# Tuning a minibinder against acireductone dioxygenase

A tryptophan marks this site on acireductone dioxygenase, an enzyme of methionine salvage. It sits in a β-strand, with charged and hydrophobic residues on the loops nearby. Every structure and binding outcome described here is computed rather than measured.

Target sequence: MVEAWYIDDSEEDQRKPHRQEPNEPVTLQELLKLGISHWKMDADNYETDPELEKIRKERGYSWMDIVTIHKDKLPNYEEKLKLFFQEHLHLDDEIRYMLDGSGYFDVRNKDDKWIRIFMEKGDMITLPAGIYHRFTMDENNYAKAMRLFIGEPVWTAYNRPADSFEARKKYLQFLEQSA

Starting binder, 76 residues: QNYGYSPAAQRFFRRLMQLPLDSSDSKEEQLEQVRRFFESQGDEELYRKFEKDFRENESRFQNIKDFVAYLVKHYP

Structure prediction before any mutation:
């Protein structure tokens, strides 16, 4: 089961868990109300996993690649980490499947509070177009993820504030209709 | 932009969308995996055209898989 929690106010290293004391966990049902879907699958068998293929067919994720985030592998590592942690939105869904390692996605809830989602091997997540979010490595500094997209990918990030985009407006309508 | 690929070539591009390339690998390592794919299909000449077209357009595409997706989009 994926773990998620409201983060604390600490300005310590972004790669620390940032759990409140006491911890305030967030359930999968709460994430679903934000438009966030999650699956847990066997990442060691991703190439032939019928569950992954079922999700891809149902959601139309026709494109994929892999990215390995590690200082000795990813070109421009430090610069990309800074970009990943800038609060932003995309105009398309963001779909990631953790094949190895771990990391955090932070997302804004309806009250504009940060929820930290811990992603580890076997976790697949969708973040809806228009949700403000960011990504950080955890203290292990290693993540290998599959990226998925419907057709030709568009990776453009729009740093907050980005409220004028139609994707943002549609997302806010979704939040109002989601009870 | 139209690169002149035949409809028959498009079936290979759809399969390439599923090839597990790691965008963090060197470009040469990724291209070698693509070359092996075309070689396995008996069409190394199509690989040479693909490679040429990709290298001539590198500034437009962040990686090889983005280029493949573009090719698939222009022949659904």
């Amino acid at each position: 089961m994926v773990e998620a929690w409201y983060i604390d106010d600490s300005e310590e290293d972004q790669r620390k868990p940032h759990r409140q004391e006491p911890n305030e966990p967030v359930t999968l049902q709460e994430l679903l109300k934000l438009g966030i879907s999650h699956w847990k699958m066997d990442a060691d068998n991703y190439e032939t996993d019928p569950e992954l293929e079922k999700i891809r067919k149902e959601r139309g994720y026709s494109w994929m690649d892999i990215v390995t985030i590690h200082k000795d592998k990813l070109p421009n590592y430090e610069e990309k980490l800074k970009l990943f942690f800038q609060e932003h939105l995309h105009l398309d869904d963001e779909i990631r499947y953790m094949l190895d390692g771990s990391g955090y996605f932070d997302v804004r809830n309806k009250d504009d509070k940060w929820i930290r989602i811990f992603m580890e091997k076997g976790d697949m997540i969708t973040l809806p177009a228009g949700i403000y979010h960011r990504f950080t490595m955890d203290e292990n500094n290693y993540a290998k993820a599959m990226r998925l997209f419907i057709g030709e990918p568009v990776w453009t990030a729009y740093n907050r504030p980005a409220d004028s985009f139609e994707a943002r407006k549609k997302y806010l309508q979704f939040l109002e209709q989601s009870a | 932009q139209n690169y002149g690929y035949s409809p028959a070539a498009q079936r290979f591009f759809r399969r390439l969308m599923q090839l597990p390339l790691d965008s963090s690998d060197s470009k040469e390592e990724q291209l070698e995996q693509v070359r092996r794919f075309f070689e396995s299909q008996g069409d190394e000449e199509l690989y040479r055209k693909f490679e040429k077209d990709f290298r001539e357009n590198e500034s437009r595409f962040q990686n090889i898989k983005d280029f493949v997706a573009y090719l698939v989009k222009h022949y659904p």

At the start, binder M17 in helix 1 and the loop after it lie along target strand S62–T68, making backbone hydrogen bonds with M64 and I66. Binder helix 4 reaches target W63 and E152. Each mutant is compared with its parent, the best design so far.

## 1. Q18S

The Q18S swap is predicted to boost affinity. In helix 1, glutamine hydrogen-bonds to target R56 and the S62 backbone, whereas serine only grazes them. Those bonds may not repay the cost of ordering and desolvating a long polar side chain. This mutant becomes the parent.

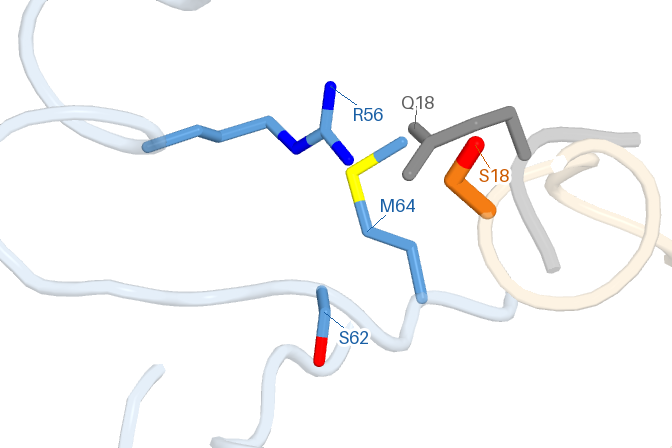
Q18S beside target R56, S62 and M64, with the old side chain gray, the new one orange and target residues blue. Throughout, dashed lines are the polar contacts of just the one model drawn; the text follows the consensus of the predictions, so the two can differ.

## 2. L21I

In the L21I mutant, the modelled interaction is strengthened. Both residues join the binder loop to target I66 through a backbone hydrogen bond, and binder P20 now regains a contact with target Y46. Being β-branched, isoleucine may favor the extended backbone this pairing needs. The swap is kept.

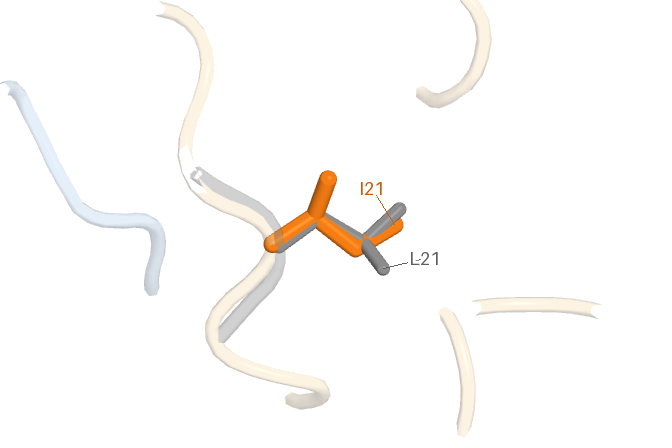
L21I, with no target residue close enough to draw.

## 3. P20I

With P20I, predicted affinity falls sharply. Isoleucine rests against target Y46 and I66 just as proline does, so these contacts do not explain the loss. Proline's ring probably helps set the loop's shape.

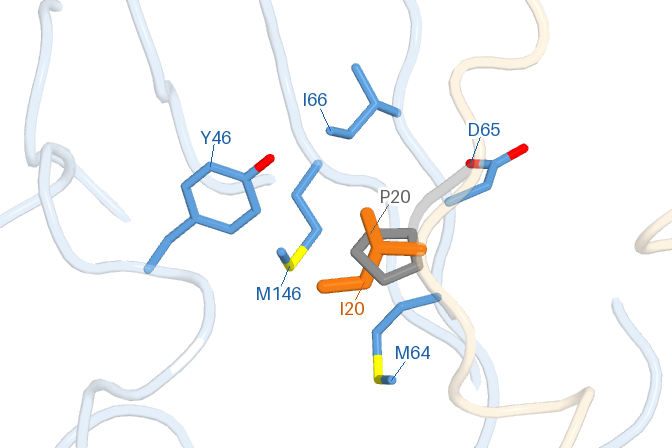
P20I among target Y46, M64, I66 and M146.

## 4. P20N

The P20N swap is predicted to compromise affinity severely. The parent's proline nestles against target Y46 and I66, but the mutant cannot be placed reliably. Asparagine gives up both rigidity and nonpolar surface, and either could matter.

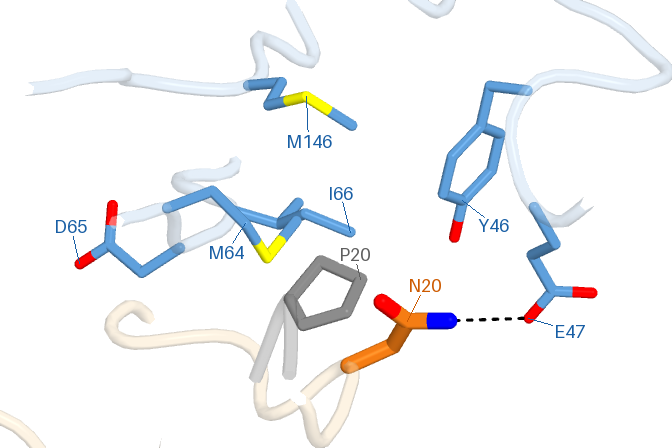
P20N near target Y46, E47, I66 and M146.

## 5. S18M

In the S18M mutant, the modelled interaction is preserved. Methionine lies against target R56, S62 and M64, which serine hardly reaches. There seems to be room for a long side chain but little reward for it, and the parent keeps serine.

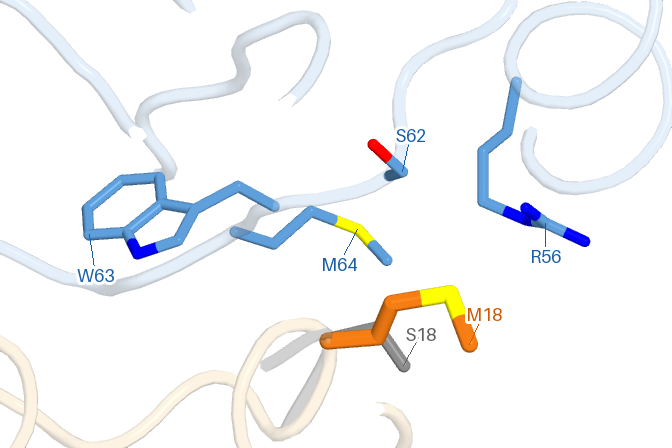
S18M beside target R56, S62, W63 and M64.

## 6. S18E

With S18E, predicted affinity falls, even though glutamate adds a salt bridge to target R56 and packing against S62 and M64. Since methionine is tolerated and glutamine also trails serine, the likelier problem is the cost of desolvating a long polar side chain.

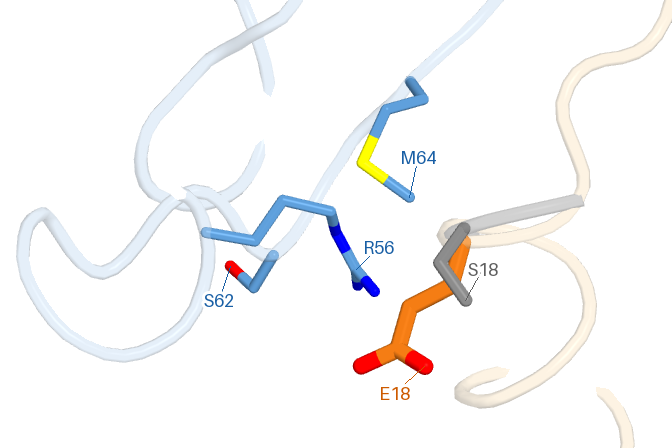
S18E beside target R56, S62 and M64.

## 7. I21Y

The I21Y swap is expected to compromise affinity heavily. The parent's loop pairs with the target I66 backbone here, while the mutant finds no dependable binding mode. The aromatic ring may disturb the loop's conformation.

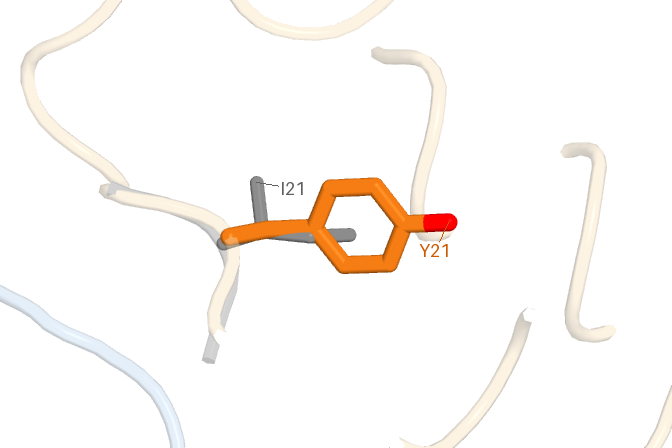
I21Y, with no target residue within drawing range.

## 8. S24Q

In the S24Q mutant, the modelled interaction is greatly weakened. This loop position keeps its hydrogen bond to the target T68 backbone and its contact with L74, but its packing shifts from T68 to target K73. A short side chain may simply fit better against T68.

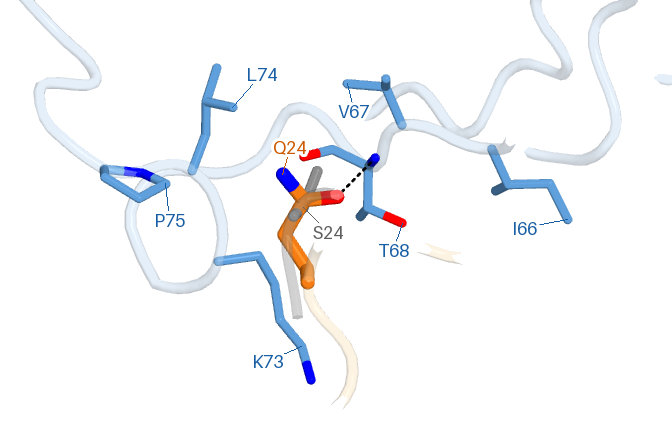
S24Q among target T68, K73, L74 and P75.

## 9. D25Y

With D25Y, predicted affinity drops steeply. The loop aspartate forms a salt bridge with target K73, whereas tyrosine merely leans on that lysine. Packing is apparently a poor substitute for the charge pair.

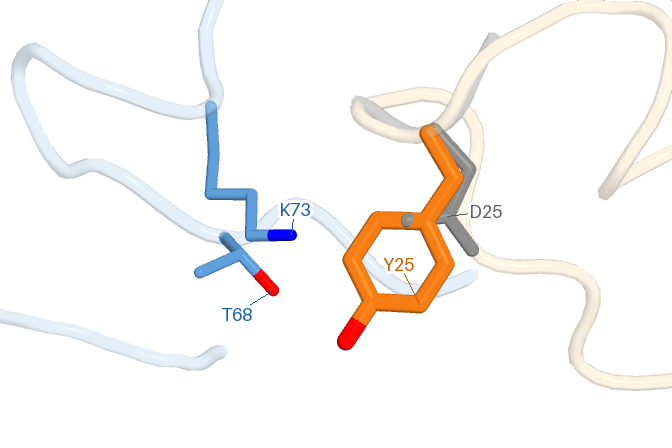
D25Y beside target T68 and K73.

## 10. A69Y

The A69Y swap is predicted to compromise affinity. Either residue touches target E152 from helix 4, but binder S24 loses contact with target L74. The larger ring may nudge the binder out of position.

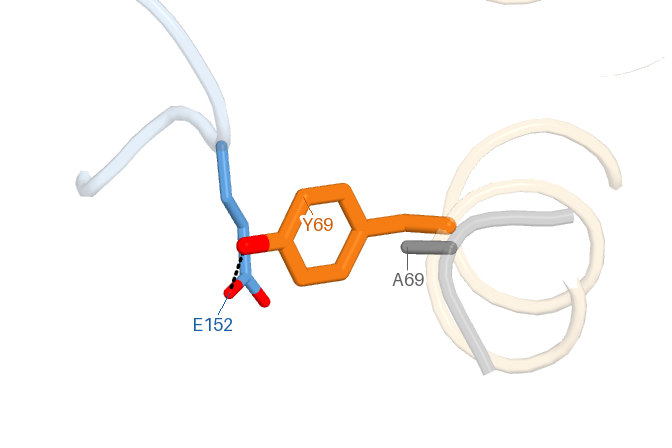
A69Y next to target E152.

## 11. E58D

In the E58D mutant, the computed interaction is weakened. This helix 3 position has no lasting target contact before or after, so direct contacts offer no explanation. Aspartate's lower helix propensity is one possible cause.

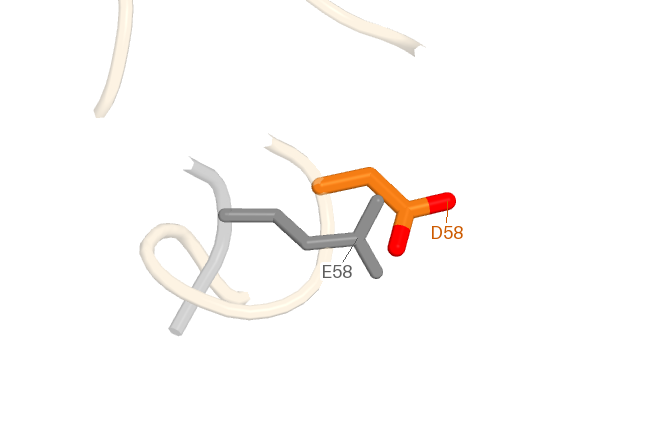
E58D, with no target residue near enough to show.

## 12. L19P

With L19P, predicted affinity falls a long way. The loop leucine only brushes target M64, yet the mutant has no trustworthy docked position. Proline removes a backbone NH and restricts the chain, which could distort the stretch that follows the target strand.

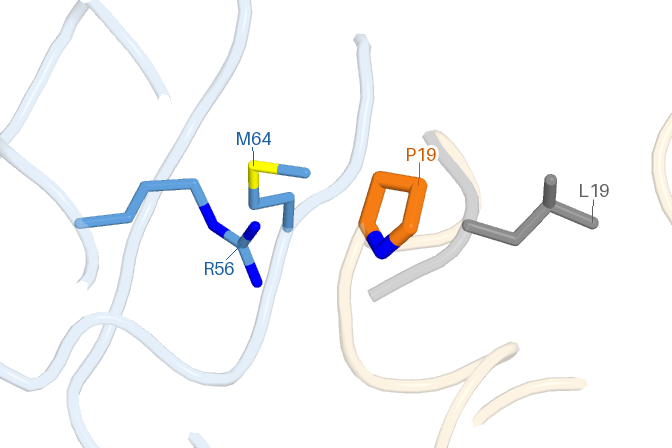
L19P laid onto the parent's pose, near target R56 and M64.

## 13. S23V

The S23V swap is predicted to boost affinity greatly. Valine keeps the loop's backbone pairing with target I66, gives up serine's additional hydrogen bond there, and packs against target D65. Binder M17 gains contacts with target G151 and E152, and binder K65 with D65. As at position 21, β-branching may steady an extended backbone. This mutant is the new parent.

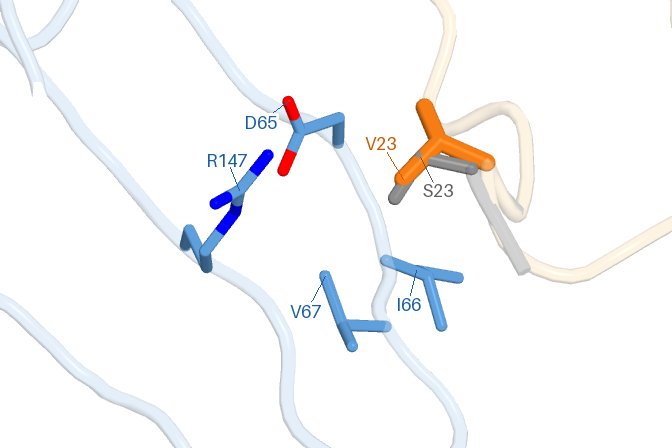
S23V among target D65, I66, V67 and R147.

## 14. S24K

In the S24K mutant, the modelled interaction is much weaker. Serine hydrogen-bonds to the target T68 backbone and touches target K73, while lysine leaves the binder's placement uncertain. Excess length would fit the glutamine result too, and repulsion from that target lysine may add to it.

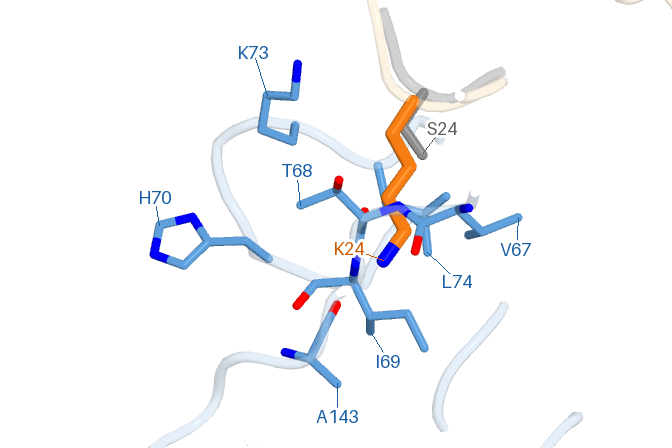
S24K laid onto the parent's pose, near target T68, H70, K73 and L74.

## 15. M17D

With M17D, predicted affinity falls. Aspartate retains the backbone bond to target M64 and the contact with W63, but loses methionine's packing on G151 and E152. Its charge now sits near E152, with which binder A69 and V72 also lose touch. Repulsion and lost nonpolar contact are both plausible causes.

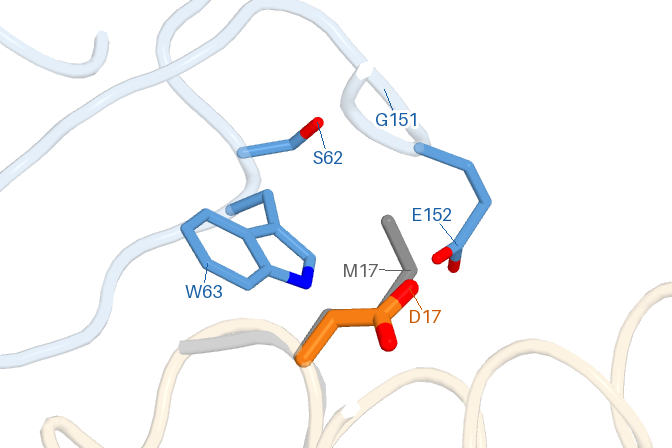
M17D among target S62, W63, G151 and E152.

## 16. I21Y with V23 present

The I21Y swap is predicted to compromise affinity severely in this parent as well. The backbone bond to target I66 survives, but binder M17 loses its bond to target M64 and its packing on G151 and E152. New loop contacts with target V67 and T68 suggest a shift toward that end of the strand at the expense of helix 1.

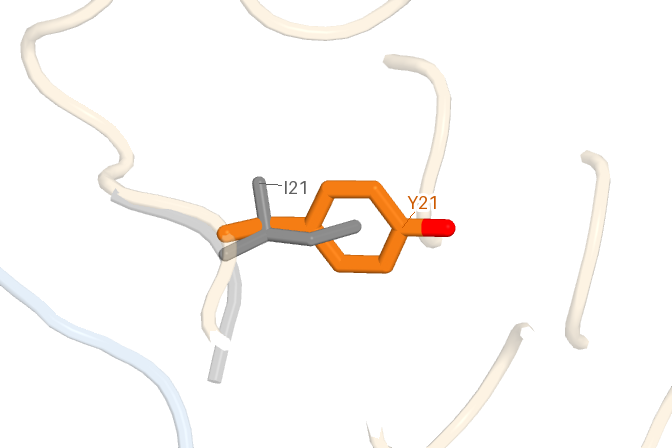
I21Y, with no target residue close enough to appear.

## 17. K65V

In the K65V mutant, the modelled interaction is greatly weakened. From helix 4, lysine lies against target W63 and D65 and hydrogen-bonds to the M64 backbone. With valine, no convincing complex emerges, perhaps because it lacks both the reach and the amino group.

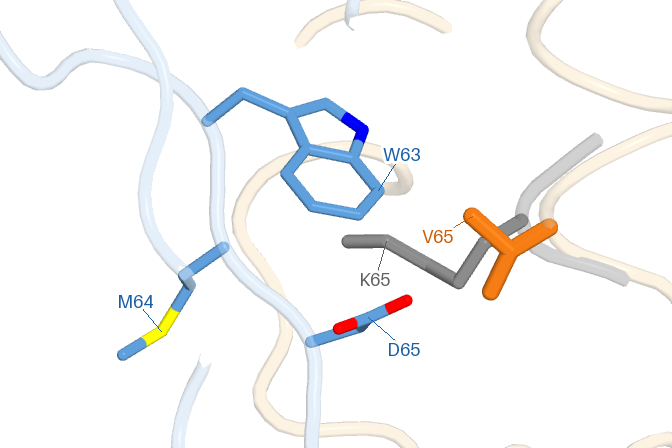
K65V beside target W63, M64 and D65.

## What the target wants

The best design overall is Q18S+L21I+S23V, which has a confidently modelled interface and is predicted to bind far better than the start.

Final binder: QNYGYSPAAQRFFRRLMSLPIDVSDSKEEQLEQVRRFFESQGDEELYRKFEKDFRENESRFQNIKDFVAYLVKHYP

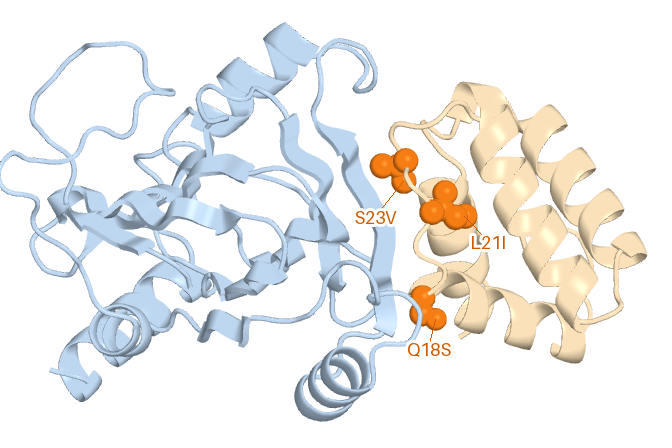
The final complex, with the target pale blue, the binder pale orange and the changed side chains as orange spheres.

The predictions favor a binder that pairs its backbone with the target strand, through position 17 to target M64 and positions 21 and 23 to target I66. The loop does best with proline at 20, against target Y46 and I66, and β-branched hydrophobic residues at 21 and 23. Beyond them, it favors a small serine at 24 beside target T68 and an aspartate at 25 opposite target K73.

Around target W63, the models prefer methionine at binder position 17, a long, hydrogen-bonding lysine at 65 and a compact alanine at 69. Binder position 18 accepts serine or methionine.

The predictions disfavor long polar residues at binder positions 18 and 24, tyrosine at 21, 25 or 69, and an acid at 17 near target E152. They also argue against proline at 19 and aspartate at 58, showing that positions with little or no target contact can still matter.